User: The target is heat shock protein Hsp20 from Thermoplasmatales.

Target sequence: MYRPLKFYSNEFIKNINDRAQEIISFLYPPMTMYQENGYIYIDLDMPGFKKDNISVTLEKSYVVINASREINKGGTVFENQRPSKVFKRIQLPGEPDKNADVSAKYEDGVLHLSIPAKDVKSIKVE

Starting nanobody, numbered sequentially: QVQLVESGGGLVQAGGSLRLSCAASGSTAGFIRMGWYRQAPGKQRELVAAIGTLNVTYYADSVKGRFTISRDNAKNTVYLQMNSLKPGDTAVYYCNLRLKRGDSVDSYWGQGTQVTVSS

A model of the two together, with the target as the first chain:
């Protein structure tokens, strides 16, 4: 029998949960972000979701991806590593144009984002 | 030719709600995004909220958590639900539609609808 987490303060429990969510969103879904021809492109491997259950929100300097699904459990489940939810906050390398024409496409289990970015900063290696 | 018909503006008390709608008539082939801009007296026009392909959304910091943009694809209509309105939200609200036409992007604007929030 597991000891309930209520032995810890509410603030401590909240901090642990916040840290866990940050780690999960860094690892899943796997993504590539790159810049080409004045655009920021983001490709995320998110197989098994329906388009209507994917939400993308562009913030001033980051993008938030939410998605959900049901993982069917017919019969005896011996192991399940497939997540039913996605939450990922991606810091953009610059602020998009406030009039940016953001586009999204979901094909073959991959979410494709294109974000116009006129003033994307490059990192100098000296 | 594309026309935008806006509705839902008006006078409301602080803390109240309004729902703006913008219906696009004509061909919307090449859809990129629809959105709402606002312009208060003496201020520059600012983007408030936008919705694009796969329902990608944007919100200005000043309206996050209070405003919600949504789209009815079947009717080519976008909605802006404005909750917890403040006097600072007083402005003319303009609907905007952007379409890709060949190699160019065409931008269409509505005539604007006045939103007035009184204390």
């Amino acid at each position: 029998m597991y000891r309930p987490l209520k032995f810890y303060s509410n603030e401590f429990i909240k901090n642990i949960n916040d840290r866990a969510q940050e780690i999960i969103s860094f690892l899943y879904p796997p993504m590539t972000m790159y810049q080409e021809n004045g655009y920021i492109y983001i490709d995320l491997d998110m197989p098994g979701f329906k388009k209507d259950n994917i939400s993308v929100t562009l913030e001033k300097s980051y993008v938030v991806i939410n998605a959900s699904r049901e993982i069917n459990k017919g019969g005896t489940v011996f192991e399940n590593q497939r997540p039913s939810k996605v939450f990922k906050r991606i810091q953009l390398p610059g602020e998009p144009d406030k009039n940016a024409d953001v586009s999204a496409k979901y094909e073959d289990g991959v979410l494709h984002l294109s974000i116009p970015a006129k003033d994307v900063k490059s990192i100098k290696v000296e | 030719q594309v026309q935008l018909v806006e509705s839902g503006g008006g006078l409301v008390q602080a803390g109240g709600s309004l729902r703006l709608s913008c219906a696009a008539s004509g061909s919307t082939a090449g859809f990129i995004r629809m959105g709402w801009y606002r312009q208060a007296p003496g201020k520059q026009r600012e983007l408030v909220a936008a919705i694009g392909t796969l329902n990608v959304t944007y919100y200005a910091d000043s309206v996050k958590g209070r405003f919600t943009i949504s789209r009815d694809n079947a009717k080519n209509t976008v909605y802006l639900q404005m909750n917890s309105l403040k006097p600072g939200d007083t402005a003319v609200y303009y609907c905007n539609l952007r379409l890709k036409r060949g190699d160019s992007v065409d931008s269409y604007w509505g005539q604007g609808t006045q939103v007035t929030v009184s204390s």

Model: All structures and binding effects here are computed rather than measured, and may be mistaken.

User: The first step is I32F, in CDR1. The binder's Ile32 rests against the target's Asp101. What happens?

Model: The edit is predicted to impair binding. No reliable pose emerges, so any reason is an inference, but a rigid ring may fit poorly beside this loop. Ile32 stays.

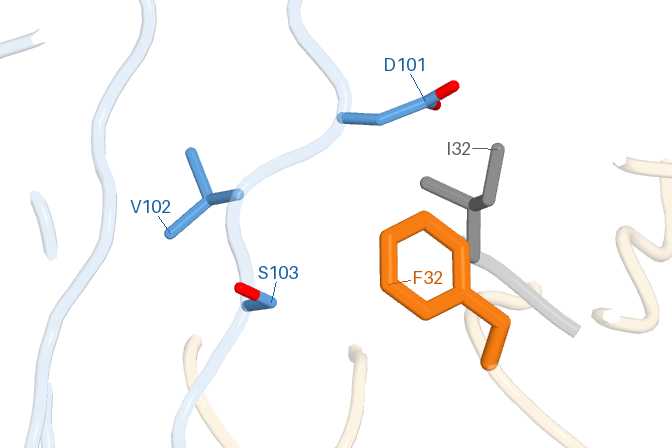
I32F beside target Asp101, Val102 and Ser103, with the old side chain gray, the new one orange and target residues blue. The close-ups each come from a single predicted structure, whose polar contacts are dashed; the text goes by what most predictions agree on, which may be fewer bonds.

User: What about T57I in CDR2? Thr57 pairs its backbone with target Val56 and Leu58, and makes further hydrogen bonds to target Thr57 and the Val56 backbone.

Model: This is predicted to destabilize the complex, so it is dropped. The placement is uncertain; perhaps a purely hydrophobic side chain suits this polar strand edge poorly.

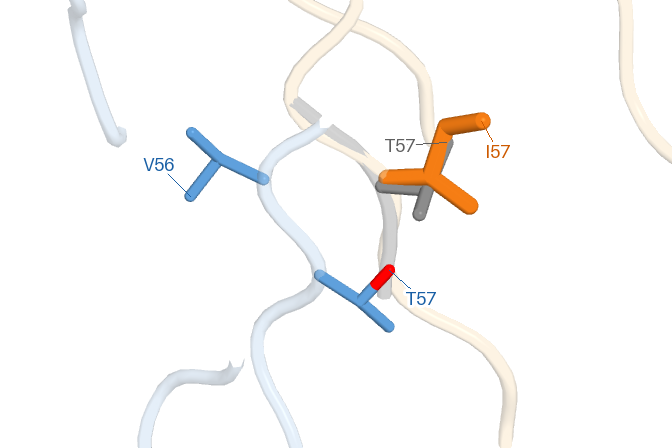
T57I with target Val56 and Thr57.

User: Next is R98G in CDR3, where Arg98 lies against target Asp101 and forms a salt bridge with it.

Model: Binding is predicted to be impaired, and Arg98 remains. The binder has no dependable pose, but glycine cannot supply the charge pair and may also loosen the loop.

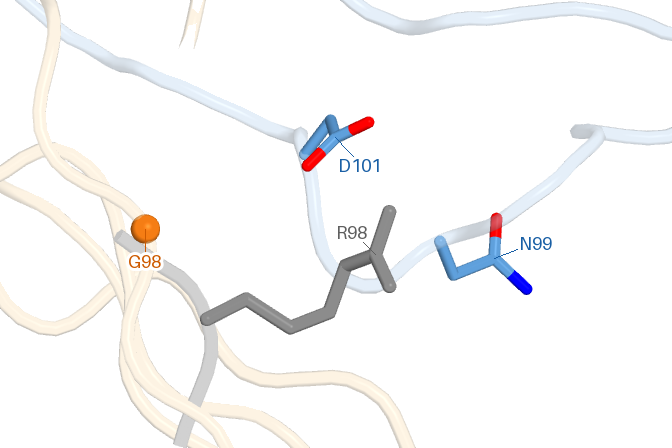
R98G with target Asn99 and Asp101.

User: And L54E? Leu54, in CDR2, packs against target Lys51 and Ala104.

Model: It is predicted to destabilize the complex greatly and is discarded. No convincing arrangement appears. Despite the nearby lysine, this spot probably favors hydrocarbon, and burying a carboxylate is costly.

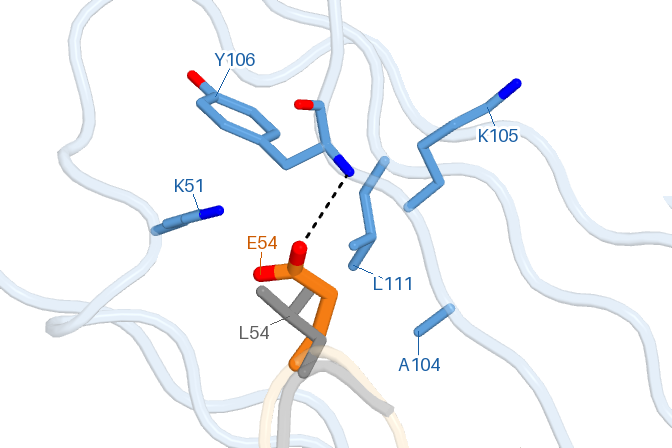
L54E among target Lys51, Ala104, Lys105, Tyr106 and Leu111.

User: How does I32R fare, replacing the isoleucine that touches target Asp101?

Model: Arginine is predicted to impair binding, so the baseline stands. With no trustworthy pose, there is no evidence of a new salt bridge. Since phenylalanine also loses, the position may prefer a compact aliphatic residue.

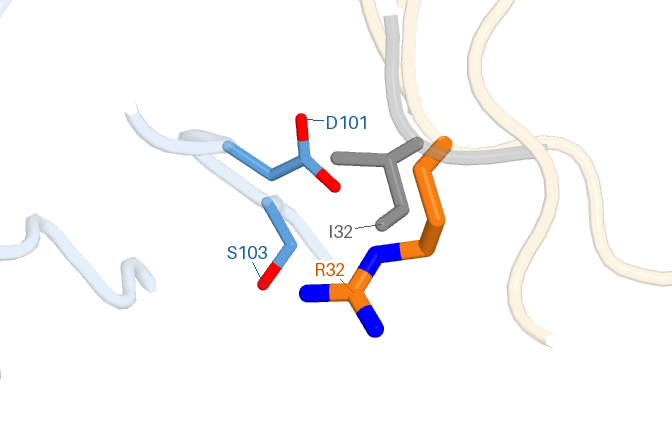
I32R near target Asp101 and Ser103.

User: Take T53D in CDR2. Thr53 touches target Ser103 and hydrogen-bonds to the backbone of Ala104.

Model: The edit is predicted to destabilize the complex and is not kept. Its geometry is unresolved, but aspartate adds a charge and cannot donate a hydrogen bond as the threonine hydroxyl can.

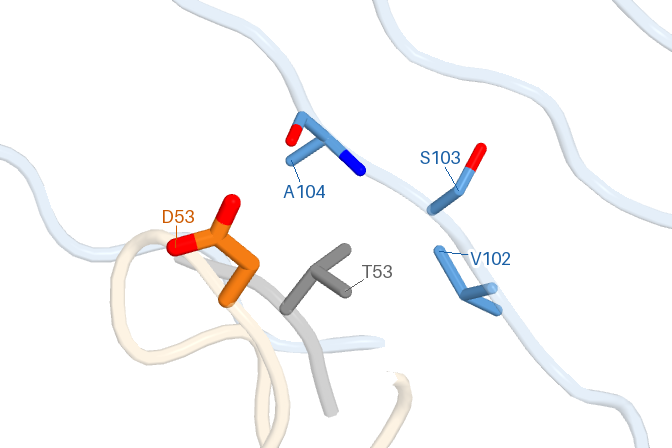
T53D alongside target Val102, Ser103 and Ala104.

User: What of R33H in CDR1? Arg33 contacts target Asn99 and forms a salt bridge with Asp101.

Model: Binding is predicted to stay about the same, and Arg33 is retained. The nanobody docks differently, with His33 against target Tyr39 and Tyr41 and hydrogen-bonded to the latter. The tie therefore doesn't show that histidine can replace arginine at the original site.

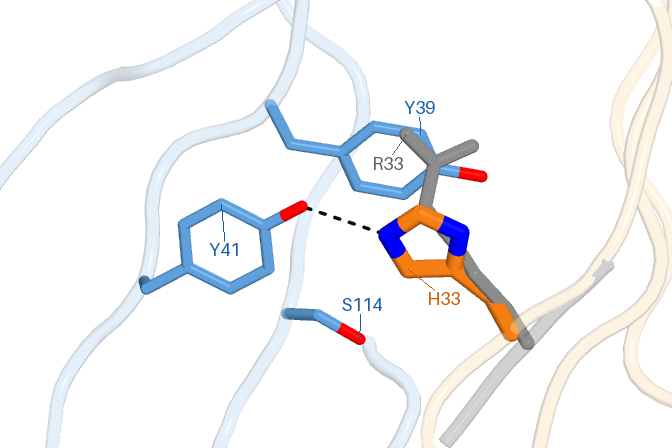
R33H with target Tyr39, Tyr41 and Ser114, the old binder overlaid on the new pose.

User: Now T57Q, changing the threonine that hydrogen-bonds to target Val56, Thr57 and Leu58.

Model: This is predicted to improve binding and becomes the baseline. Gln57 keeps the backbone pairing with Val56 and Leu58 but loses the other hydrogen bonds, so the contacts don't explain the gain. A flexible polar side chain may simply sit comfortably here.

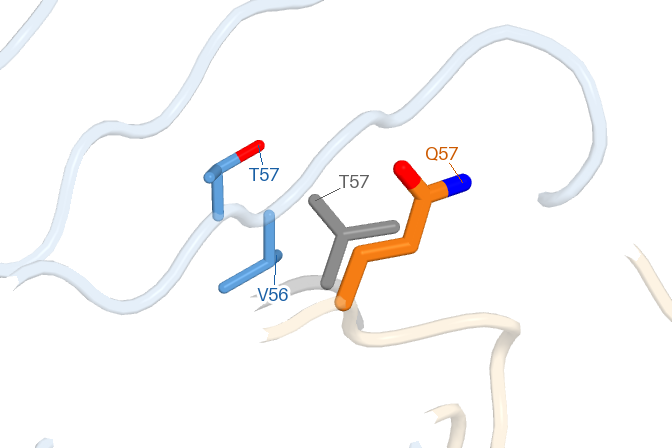
T57Q with target Val56 and Thr57.

User: What does R33L do? In this baseline, Arg33 hydrogen-bonds to the target's Asn99 backbone, touches Ala100 and pairs with the charge of Asp101.

Model: It is predicted to impair binding severely, and Arg33 stays. No credible pose results. Leucine offers neither polar interaction and, unlike histidine, has no side-chain hydrogen bond to offer elsewhere.

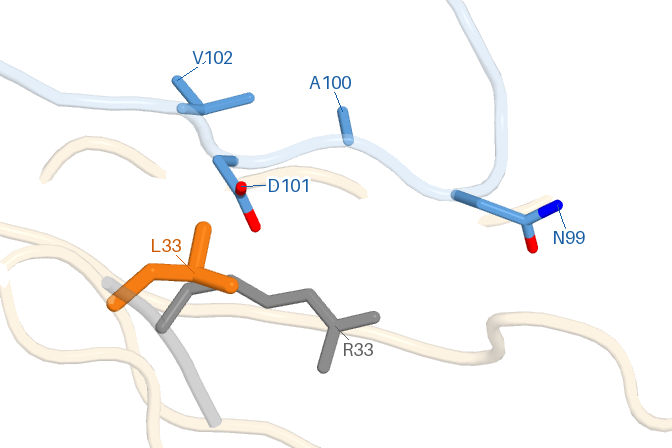
R33L beside target Asn99, Ala100, Asp101 and Val102.

User: And T53A, where Thr53 holds its hydrogen bond to the target's Ala104 backbone?

Model: Alanine is predicted to destabilize the complex markedly, so threonine remains. The docking is uncertain, but together with the aspartate result, this suggests that the hydroxyl matters.

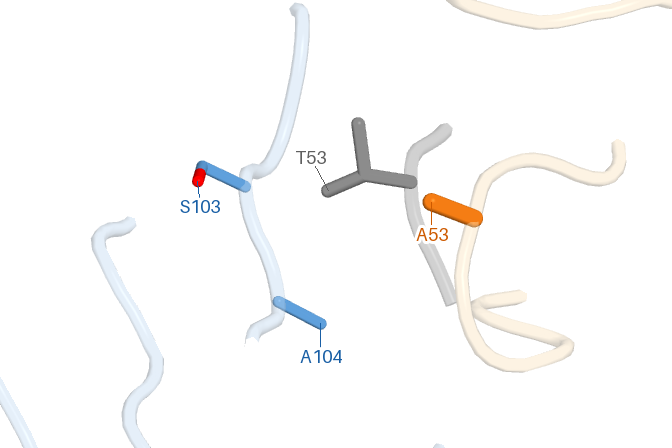
T53A near target Ser103 and Ala104.

User: The next step is V56I in CDR2. The binder's Val56 nestles against the target's Val56, Val102 and Ala104.

Model: One extra carbon is predicted to impair binding sharply, and the edit is dropped. There is no firm pose to explain why. Possibly the longer branch points in an awkward direction.

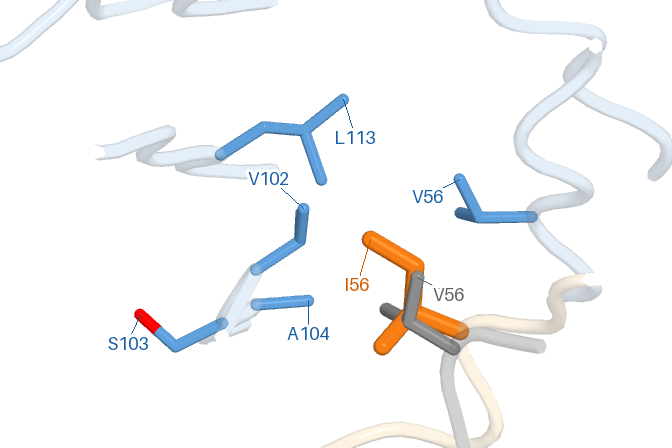
V56I among target Val56, Val102, Ser103, Ala104 and Leu113.

User: What about V56F, at that same valine against target Val56, Val102 and Ala104?

Model: Phenylalanine is predicted to stabilize the complex and joins Gln57 in the baseline. Phe56 gives up Ala104 but touches target Val56, Thr57, Leu58, Ala100 and Val102. Its flat ring probably covers more of this hydrophobic surface, so isoleucine's trouble seems to be shape rather than size.

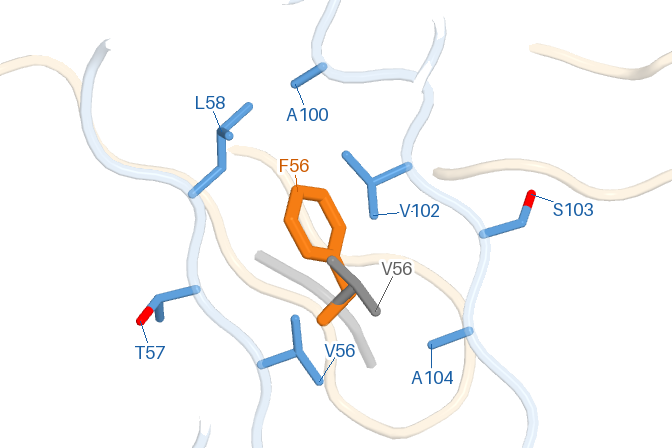
V56F with target Val56, Thr57, Leu58, Ala100, Val102, Ser103 and Ala104.

User: How about A29D? Ala29, in CDR1, has no consistent contact with the target.

Model: The complex is predicted to be strongly destabilized, so Ala29 is kept. No pose is well supported, and contacts don't account for the loss. Aspartate might disturb the shape of CDR1.

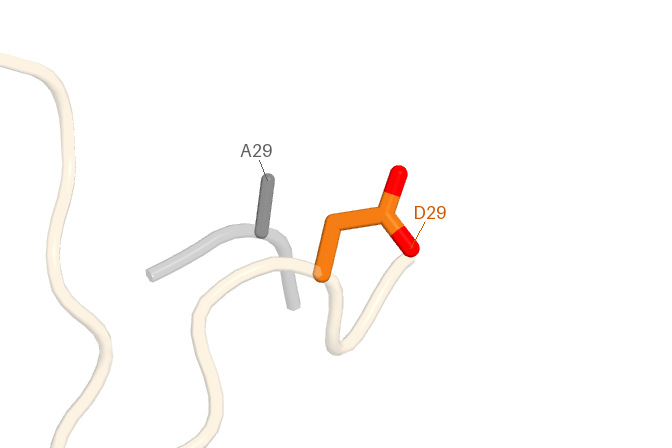
A29D, with no target residue close enough to draw.

User: Then A50G in CDR2, where Ala50 only grazes target Ala100?

Model: Glycine is predicted to impair binding substantially and is not adopted. The binder's position is unclear. So light a contact hardly explains this; added flexibility at the base of CDR2 might.

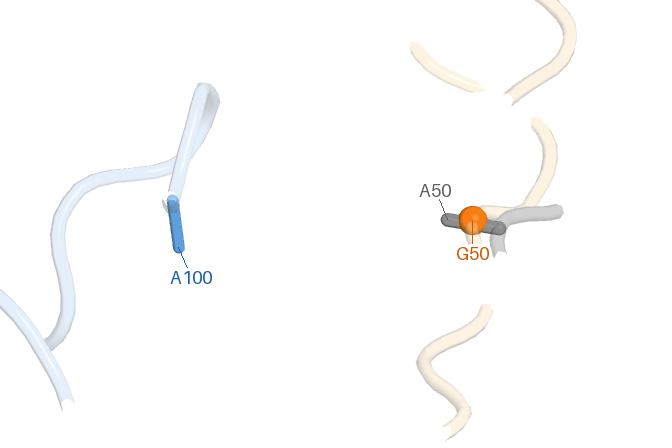
A50G near target Ala100.

User: What happens with Q57H? Gln57 pairs through its backbone with target Val56 and Leu58.

Model: This is predicted to destabilize the complex heavily, and Gln57 stays. No reliable structure emerges. Histidine has the same backbone groups, so its stiff ring may be the problem; polarity alone seems insufficient.

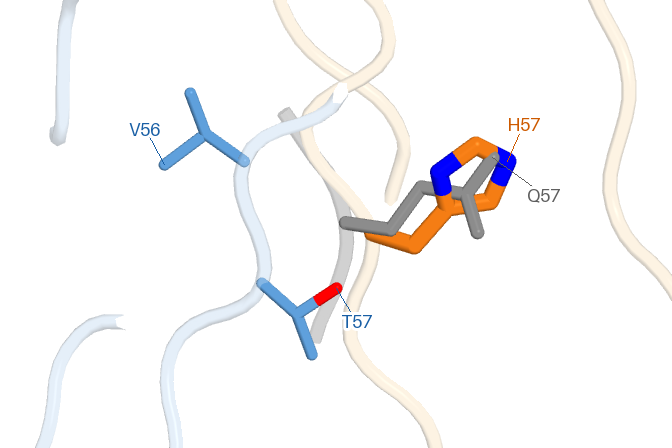
Q57H with target Val56 and Thr57.

User: And L54I? Leu54 now lies against target Lys51, Ala104, Lys105 and Tyr106.

Model: The swap is predicted to improve binding and enters the baseline. The binder's Ile54 keeps Lys51, Ala104 and Lys105, loses Tyr106, and reaches the target's Ile54 and Leu111. Its branching likely fits this hydrophobic pocket better, which also agrees with glutamate's poor showing.

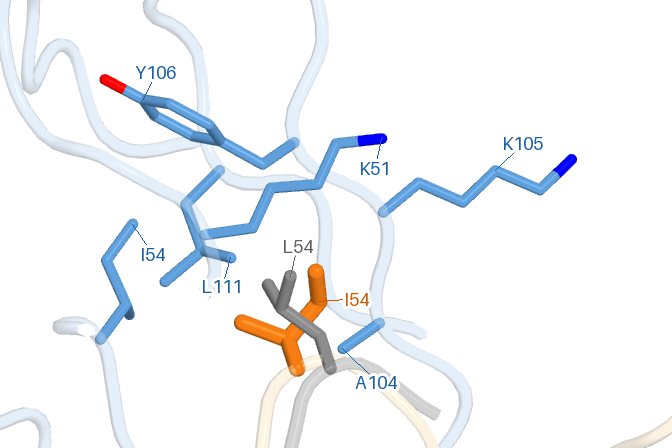
L54I among target Lys51, Ile54, Ala104, Lys105, Tyr106 and Leu111.

User: Which design is best overall?

Model: The one carrying L54I+V56F+T57Q. It is predicted to improve binding greatly over the start, though confidence in its interface is only moderate.

Final sequence: QVQLVESGGGLVQAGGSLRLSCAASGSTAGFIRMGWYRQAPGKQRELVAAIGTINFQYYADSVKGRFTISRDNAKNTVYLQMNSLKPGDTAVYYCNLRLKRGDSVDSYWGQGTQVTVSS

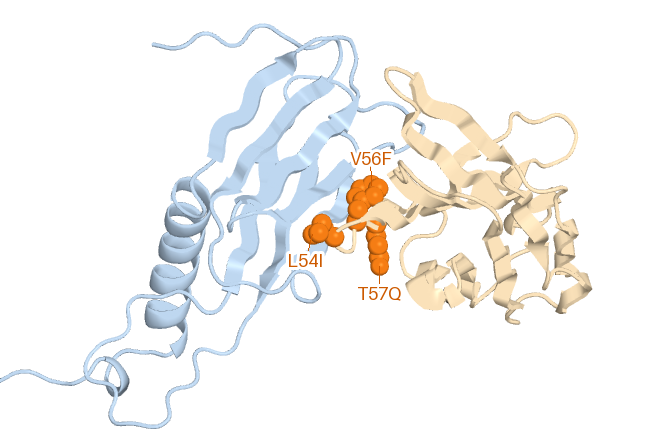
The final complex, with the target pale blue, the binder pale orange and the changed side chains as orange spheres.

User: What does this target want from a binder?

Model: The predictions favor a CDR2 that pairs backbone to backbone with the target strand at Val56 and Leu58. Glutamine is the best residue tried at binder position 57, ahead of threonine, isoleucine and histidine. Beside it, they favor well-shaped hydrophobic side chains: Ile54 reaching toward target Ile54 and Leu111, and Phe56 covering target Val56, Leu58, Ala100 and Val102.

Polar contacts surround this core. The binder's Thr53 hydrogen-bonds to the target's Ala104 backbone, and Arg33 and Arg98 both pair with target Asp101. Other modelled contacts, untested by edits, include the binder's Asn55 with the target's Asp52 and Ile54 backbone, Tyr37 with target Asn99, and Asp61 with target Lys60.

The predictions disfavor acidic residues at binder positions 29, 53 and 54, phenylalanine or arginine at 32, and stripping the polar groups from 33, 53 or 98. Even small changes such as V56I and A50G are predicted to be costly, so chemical similarity is an unreliable guide here.